Antibody substitutions against dihydroneopterin aldolase

The surface this antibody Fv covered on dihydroneopterin aldolase from Sphingomonadales was made mostly of loops, drawn from two stretches of the chain. One mixed a methionine, a valine and a proline with acidic residues. The other was a polar run with two neighbouring arginines. All structures and binding outcomes here came from a model's predictions, and none was measured in an experiment.

Target sequence: MVPDRLKVRQSRILLDSLDVMTDIGFHEFEVGNPQRLLVTVEIWLEDVAPPADDDHGSAWNYDFLRSEVVRIAQERRYNLQETLVHAIFDRVAASRGVKALRVRSVKPDIYPDAAGVGVEIASYSGRSPE

Starting antibody: VH: DVQLQESGPSLVKPSQTLSLTCSVTGDSSSFGMWSWIRKFPGNRLEYMGYVFINGDAGYNPSLKSRISITRDTSKNQYYLDLNSVTTEDTATYYCANGGMDYWGQGTLVTVSA VL: DIVLTQSPATLSVTPGNSVSLSCRASQSVEDNLHWYQQKSHESPRLLIKAKGSRASGIPSRFSGSGSGTDFTLSINSVETEDFGMYFCQQLYSMPRTFGGGTKLEIK

Here is the predicted structure of the unmutated complex.
Amino acid sequence: MVPDRLKVRQSRILLDSLDVMTDIGFHEFEVGNPQRLLVTVEIWLEDVAPPADDDHGSAWNYDFLRSEVVRIAQERRYNLQETLVHAIFDRVAASRGVKALRVRSVKPDIYPDAAGVGVEIASYSGRSPE
Amino acid sequence: DVQLQESGPSLVKPSQTLSLTCSVTGDSSSFGMWSWIRKFPGNRLEYMGYVFINGDAGYNPSLKSRISITRDTSKNQYYLDLNSVTTEDTATYYCANGGMDYWGQGTLVTVSA
Amino acid sequence: DIVLTQSPATLSVTPGNSVSLSCRASQSVEDNLHWYQQKSHESPRLLIKAKGSRASGIPSRFSGSGSGTDFTLSINSVETEDFGMYFCQQLYSMPRTFGGGTKLEIK
């Protein structure tokens, strides 16, 4: 029997720094010249209980999450990372069982003296949802 | 500066697969996206799809069940495969970069029994 | 798919006069619209890039304007080398569709 202090309180799905080629950027020279983005999606689940069985039908579909991020990033051209990040957020927020959500996009190749530059949005305040 | 050249058969029979190659020469190091376009008799242009340098591809939905666009970065070549062709696929086929400022000369493909 | 409607289908002009060609999109493409010239037996030539700037090497008599759904290609003082087909293309969403074209011919 798991003591109460060690019971699972949060469960999340993480798509961590997915490397996506995207036609993005405000400047004319960026049109048709895709850039690499690192996209992170973090989903806190309403249901923190372990799966009832070891069956893929009971678990989050990671392949679906990845393919939707790629589809959204590549189905159209974007001027701003903010627009792309909000589109991903809205798509994932429509899913069942989402308690909280964070989406980040980073251009890792812009500045030689920075790891990257990007945009992050979250459905919650502070360091993590409560 | 880059140069693009389409190559492949000029005549294909109905129901066969049309396969074309786009060969890229010159300094292509800054290009990460390549496109296929075709022009039908009667001056109608159709965007067929693209491939990114990392292998991800996107297709015109009207062709999605029949089309494949791939690449070989070591040869700097980009490939179009169109399955199950009919006479309605008779067109001049072009490759172009993602910015659409460089085009091949085009190759006429006739689909005829 | 985003449909681009070009008008007129044919435009007859005396060299030296100016013309405007229209391209209308079925939904907003923001400023992601290209213009091309295609002469007989040649590949398309990019004239106007997205956001309305001229492509490299294009004479200043060509200019593009518009955003959203309504776009115009203007050719000031048409020259004999300008006759041929003109196409618009949206790069906003897949498929990156073309318009049906406008034929520019000598009057």

H: and L: mark the antibody's heavy and light chains, and residues without a prefix belong to the target. Numbering is sequential along each chain and follows no antibody scheme. Each variant was compared with the parent, the best design up to that point.

The first variant combined L:E30G and L:S53T. L:Glu30 had formed a salt bridge with Arg76, and L:Ser53 a hydrogen bond with Glu28. The pair ranked lower. The pose shifted, the glycine made no lasting contact, and the threonine rested against Glu28 without the hydrogen bond. Either lost polar interaction could have mattered.

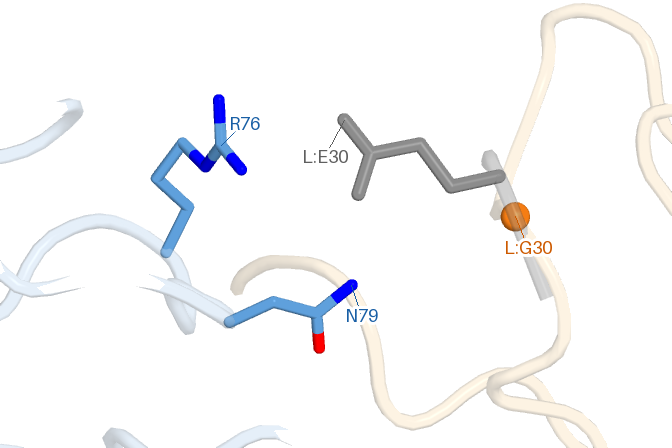
L:E30G beside target Arg76 and Asn79, with the old side chain in gray, the new residue in orange and the target's residues in blue. Dashes in these pictures mark polar contacts in a single prediction; the text follows the consensus of the predictions, so the two can differ.

Next came L:K51Q and L:M94E. L:Lys51 had hydrogen-bonded to Asn79 and the Phe26 backbone while lying against His27 and Glu28, and L:Met94 had shared a backbone hydrogen bond with Glu75. This variant ranked lower. The glutamine kept only the Phe26 bond, which may have cost more than was gained by removing a positive charge near Arg77. The glutamate kept its backbone bond but placed an acid against Glu75.

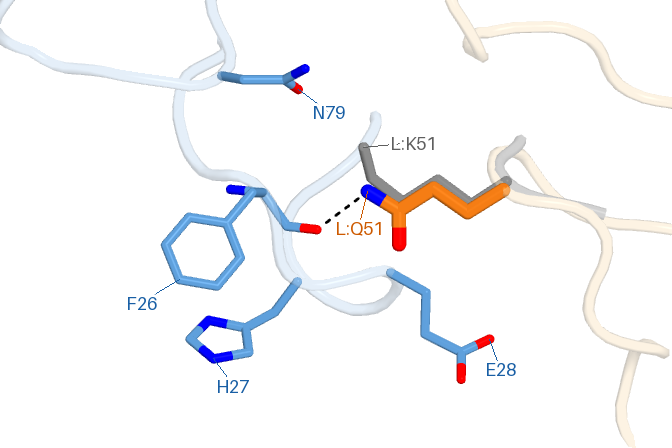
L:K51Q with target Phe26, His27, Glu28 and Asn79.

H:G99D and L:R96D introduced two aspartates. H:Gly99 had grazed Val31 and Gly32, and L:Arg96 had paired with Asp23. The result ranked far lower, with no reliable placement on the target. An aspartate may not have fitted in the glycine's space, and the other may have repelled Asp23.

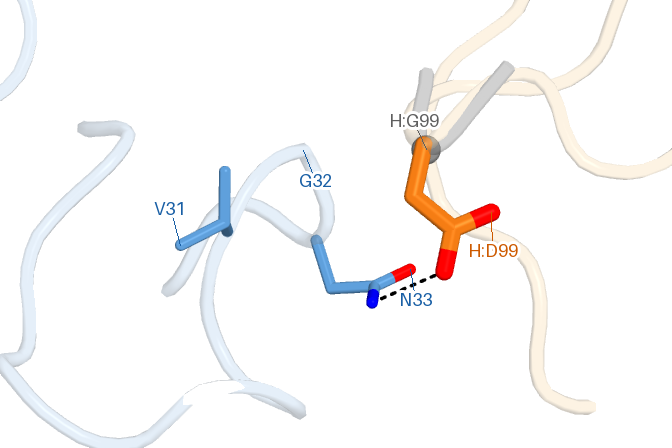
H:G99D with target Val31, Gly32 and Asn33.

Another variant carried H:M33W, H:G98H, L:N32G and L:S53R. The old residues had, respectively, rested on Pro34, brushed Gly32, lain against Arg77 and hydrogen-bonded to Glu28. It ranked far lower, and its pose was uncertain. Crowding by the larger side chains was plausible, but no single substitution could be blamed.

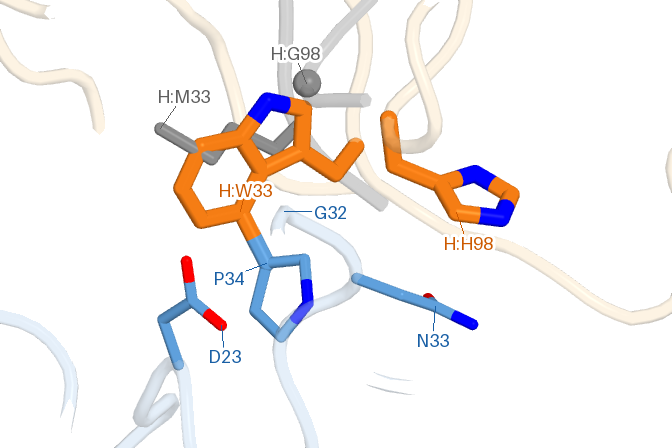
H:M33W and H:G98H with target Asp23, Gly32, Asn33 and Pro34.

H:M33N and L:L91D replaced the methionine on Pro34 and a leucine at the edge of Val31 and Arg77. The ranking fell far below the parent's, and no convincing complex emerged. Polar groups were probably costly to bury beside proline and valine.

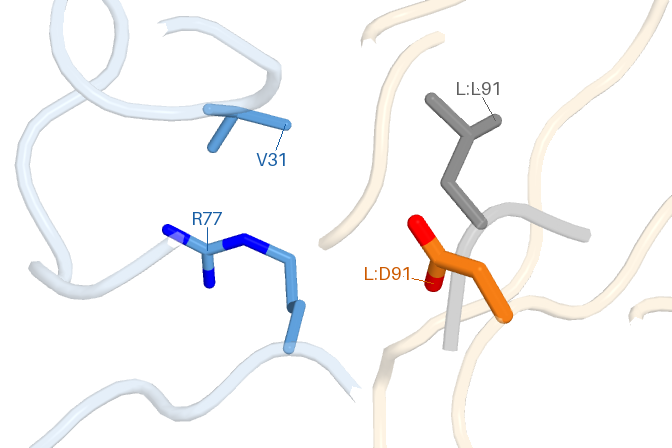
L:L91D with target Val31 and Arg77.

The light chain then received L:N32D, L:Y92H, L:S93R and L:M94L. L:Asn32 had leaned on Arg77, and L:Tyr92 had hydrogen-bonded to Arg76 and the Arg77 backbone. L:Ser93 had skimmed Glu75 and Arg76, next to the backbone bond from L:Met94 to Glu75. This set ranked higher and became the parent. Both backbone bonds survived, though the histidine lost the tyrosine's hold on Arg76. L:Asp32 lay against Arg77, L:Leu94 against Glu75, and L:Arg93 against Arg76 despite their like charges. L:Glu30 also gained a hydrogen bond to Asn79. An acid beside Arg77 and the added packing may both have helped.

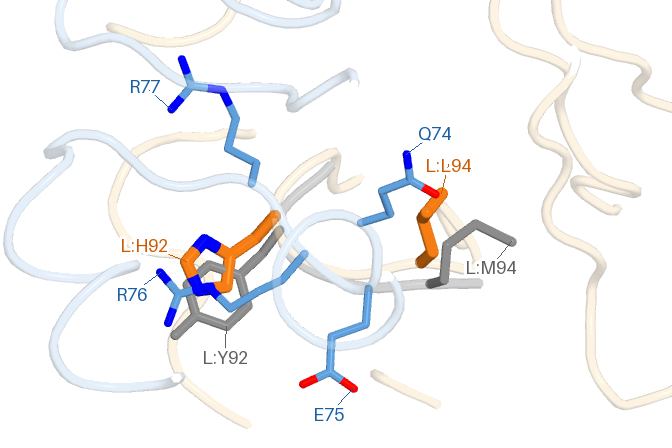
L:Y92H and L:M94L with target Gln74, Glu75, Arg76 and Arg77.

On that parent came H:N54Y, H:G99D, L:E30Y and L:R96K. H:Asn54 had touched Met21, H:Gly99 had shared a backbone bond with Gly32, L:Glu30 had held Arg76 and Asn79, and L:Arg96 had paired with Asp23. The variant ranked far lower. It adopted a different pose, with H:Tyr54 against Val70, Arg71, Gln74 and Glu75, while the other new residues made little or no contact. Losing the salt bridges and the backbone bond together probably undermined the original arrangement.

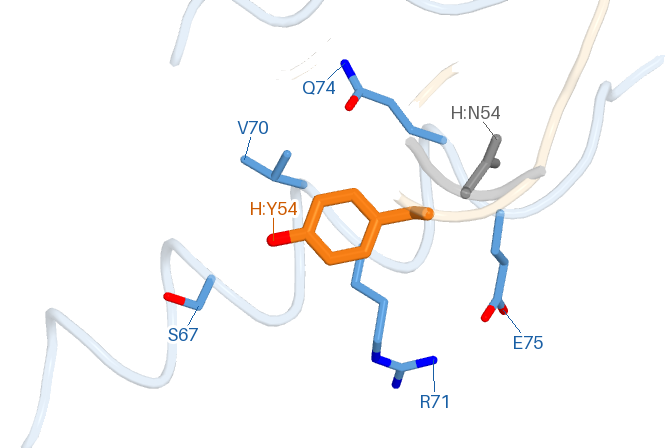
H:N54Y with target Ser67, Val70, Arg71, Gln74 and Glu75, the parent superimposed on the variant.

H:M33F and L:H92L changed the residue on Pro34 and the one bonded to the Arg77 backbone. Together they ranked far lower, leaving no trustworthy pose. A rigid ring may have fitted poorly where methionine could bend, although the leucine could also have been responsible.

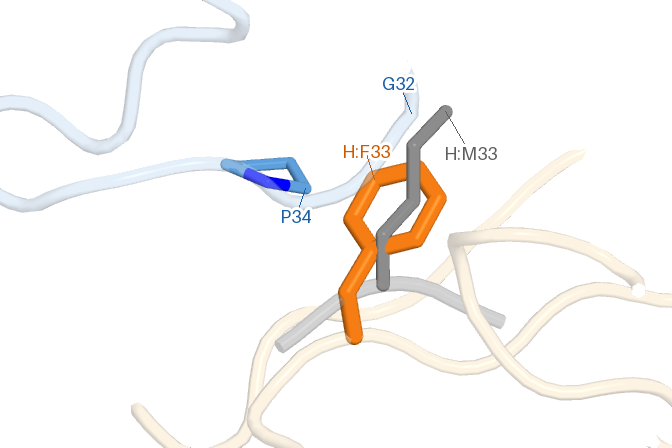
H:M33F with target Gly32 and Pro34.

H:F52S was paired with L:S53Y. H:Phe52 had lain across Met21, Pro34 and Gln74, whereas L:Ser53 only grazed Glu28 in this parent. The ranking was about level, and the parent stayed. The new serine retained only Met21, but the tyrosine hydrogen-bonded to the Phe26 backbone and covered His27, Glu28 and Val31. Other contacts rearranged too, with H:Tyr50 reaching Gln74 and L:Ala50 leaving Val31. Gains and losses apparently cancelled.

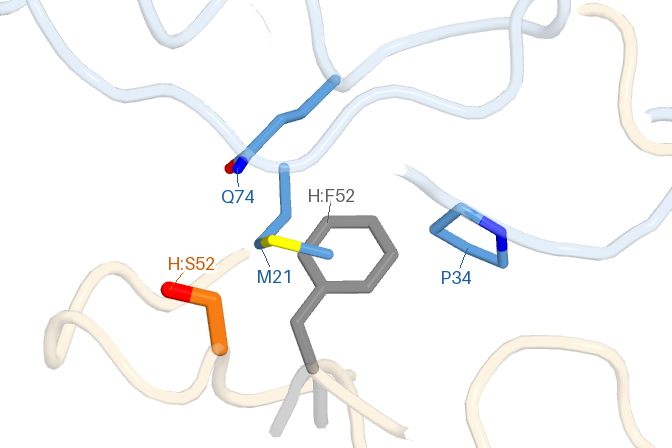
H:F52S with target Met21, Pro34 and Gln74.

H:M33V and H:F52K altered both side chains resting on Pro34, the second of which also reached Met21 and Gln74. This variant ranked far lower and could not be placed with confidence. A short branched residue and a charged one probably made a poor cover for this largely nonpolar patch.

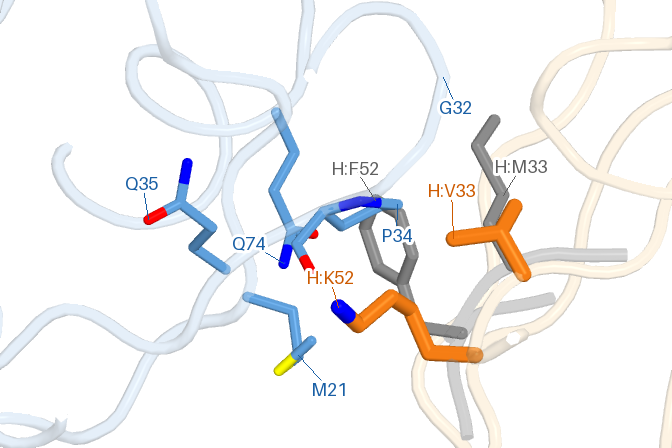
H:F52K and H:M33V with target Met21, Gly32, Pro34, Gln35 and Gln74, the variant superimposed on the parent's pose.

H:M33L and L:H92Y revisited the Pro34 contact and the backbone bond to Arg77. The combination ranked lower. Leucine still met Pro34, and tyrosine kept the backbone bond while recovering its Arg76 contacts. Elsewhere, L:Lys49 reached Glu28 and L:Lys51 lost its bond to Asn79. These contacts did not clearly explain the drop.

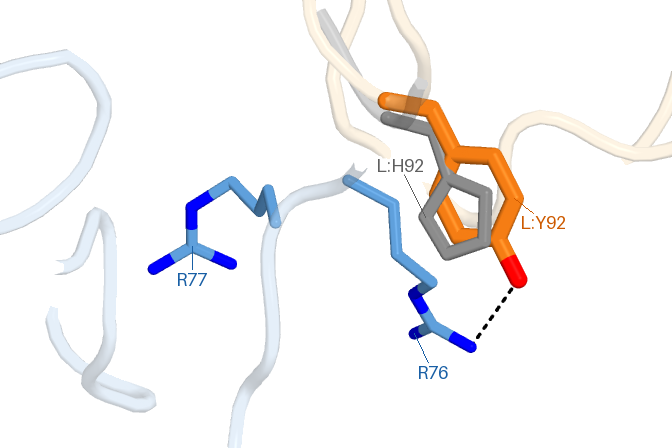
L:H92Y with target Arg76 and Arg77.

Then came H:N54K and L:L91D, at positions that had rested on Met21 and Val31. They ranked far lower, with no dependable pose. Both put charge beside a hydrophobic target residue, and this second setback involving L:Asp91 suggested that the position preferred a nonpolar side chain.

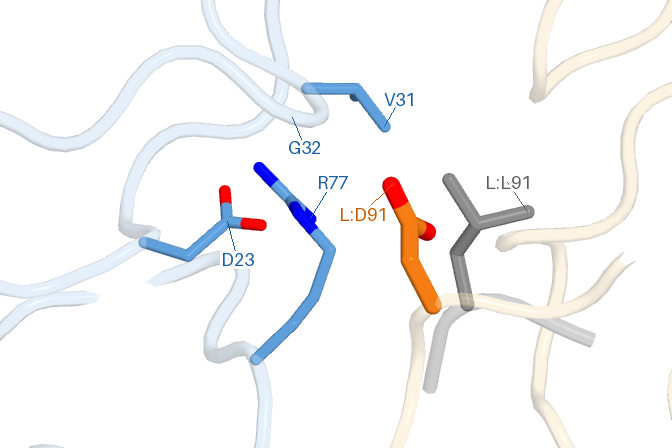
L:L91D with target Asp23, Val31, Gly32 and Arg77.

L:L91V and L:R96Y replaced the leucine on Val31 and the arginine paired with Asp23. The variant ranked higher, and both substitutions were carried forward. The valine only brushed Val31 and Arg77, and the tyrosine scarcely reached Arg76. Elsewhere, H:Tyr50 bonded to the Gln74 backbone, L:Lys49 met Glu28 and L:Lys51 met Val31. The benefit may have been indirect, through a better seating of the surrounding loops. The Asp23 salt bridge was evidently dispensable here.

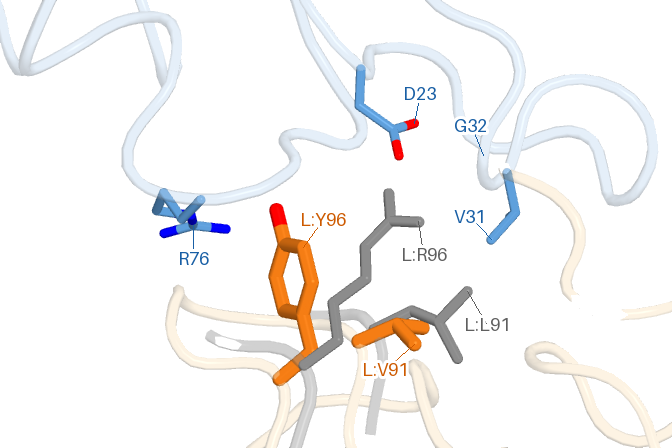
L:L91V and L:R96Y with target Asp23, Val31, Gly32 and Arg76.

H:S30T and L:D32H followed. H:Ser30 had lightly touched Asn33, and L:Asp32 had formed a salt bridge with Arg77. Ranking higher, this pair became the parent. The threonine stayed peripheral, while the histidine lay against Arg77 and hydrogen-bonded to both it and Asn79. L:Lys51 also regained contacts with His27 and the Phe26 backbone. The histidine's bridging made it the likelier contributor, though it was not tested alone.

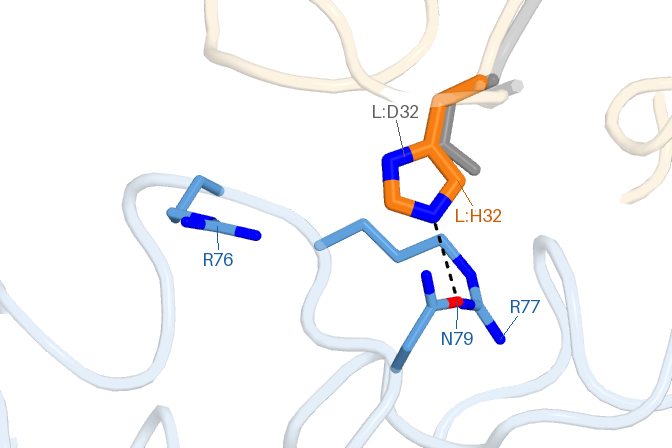
L:D32H with target Arg76, Arg77 and Asn79.

L:H32D and L:R93S restored two earlier residues. The histidine had linked Arg77 and Asn79, and the arginine had paired with Glu75 while lying against Arg76. The reversion ranked lower. The aspartate recovered its Arg77 salt bridge without reaching Asn79, and the serine made only glancing contact. L:Glu30 lost its Arg76 salt bridge, and L:Lys51 its Phe26 bond and His27 contact. The recovered charge pair apparently could not replace that wider network.

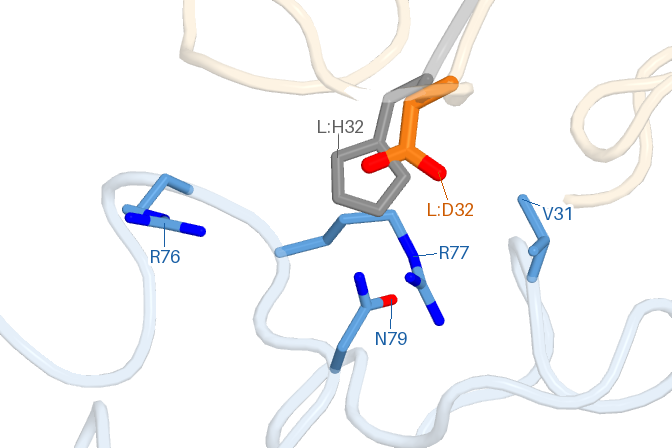
L:H32D with target Val31, Arg76, Arg77 and Asn79.

H:D56S was combined with L:K51H. H:Asp56 had hydrogen-bonded to Gln74, and L:Lys51 had spanned Phe26, His27, Glu28, Val31 and Asn79. This variant ranked lower. The serine hardly reached Gln74, the histidine retained only Phe26 and Glu28, and L:Ser53 lost its bond to Glu28. Both replacements may simply have been too short.

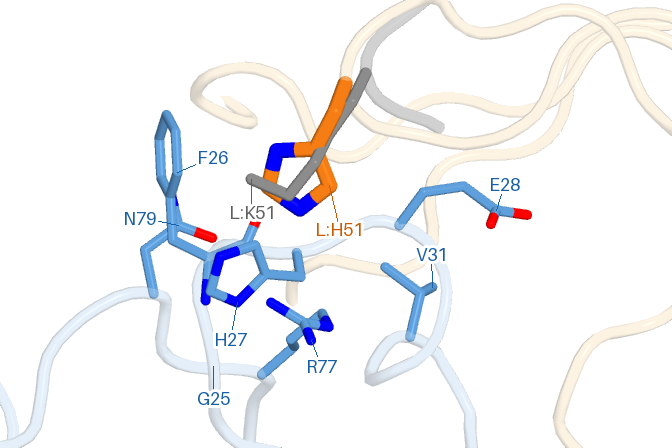
L:K51H with target Phe26, His27, Glu28, Val31, Arg77 and Asn79.

The best design overall thus carried H:S30T, L:N32H, L:L91V, L:Y92H, L:S93R, L:M94L and L:R96Y. It ranked far higher than the starting antibody, and its interface was predicted with confidence.

Final antibody: VH: DVQLQESGPSLVKPSQTLSLTCSVTGDSSTFGMWSWIRKFPGNRLEYMGYVFINGDAGYNPSLKSRISITRDTSKNQYYLDLNSVTTEDTATYYCANGGMDYWGQGTLVTVSA VL: DIVLTQSPATLSVTPGNSVSLSCRASQSVEDHLHWYQQKSHESPRLLIKAKGSRASGIPSRFSGSGSGTDFTLSINSVETEDFGMYFCQQVHRLPYTFGGGTKLEIK

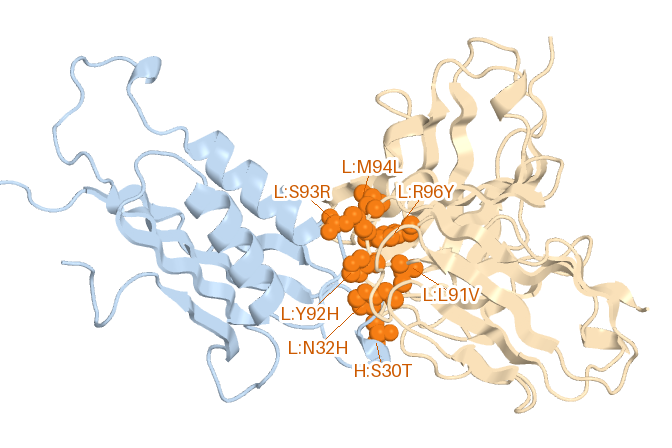
The final complex, with the target in pale blue, the antibody in pale orange and the side chains that differ from the start as orange spheres.

Against this target, the predictions favored a polar network along Gln74 to Asn79. It included H:Asp56 at Gln74, opposite charges from L:Arg93 at Glu75 and L:Glu30 at Arg76, and L:His32 bridging Arg77 and Asn79, with backbone bonds from L:His92 and L:Leu94. They also favored the long L:Lys51, which reached both stretches of the target, the flexible H:Met33 on Pro34 with H:Phe52 alongside, and uncharged L:Val91 and L:Tyr96. Because substitutions always came in groups, these preferences remained inferences. The changes to avoid, as modelled, were aspartate at H:99 or L:91, replacing H:Met33 or L:Glu30, and shortening L:Lys51.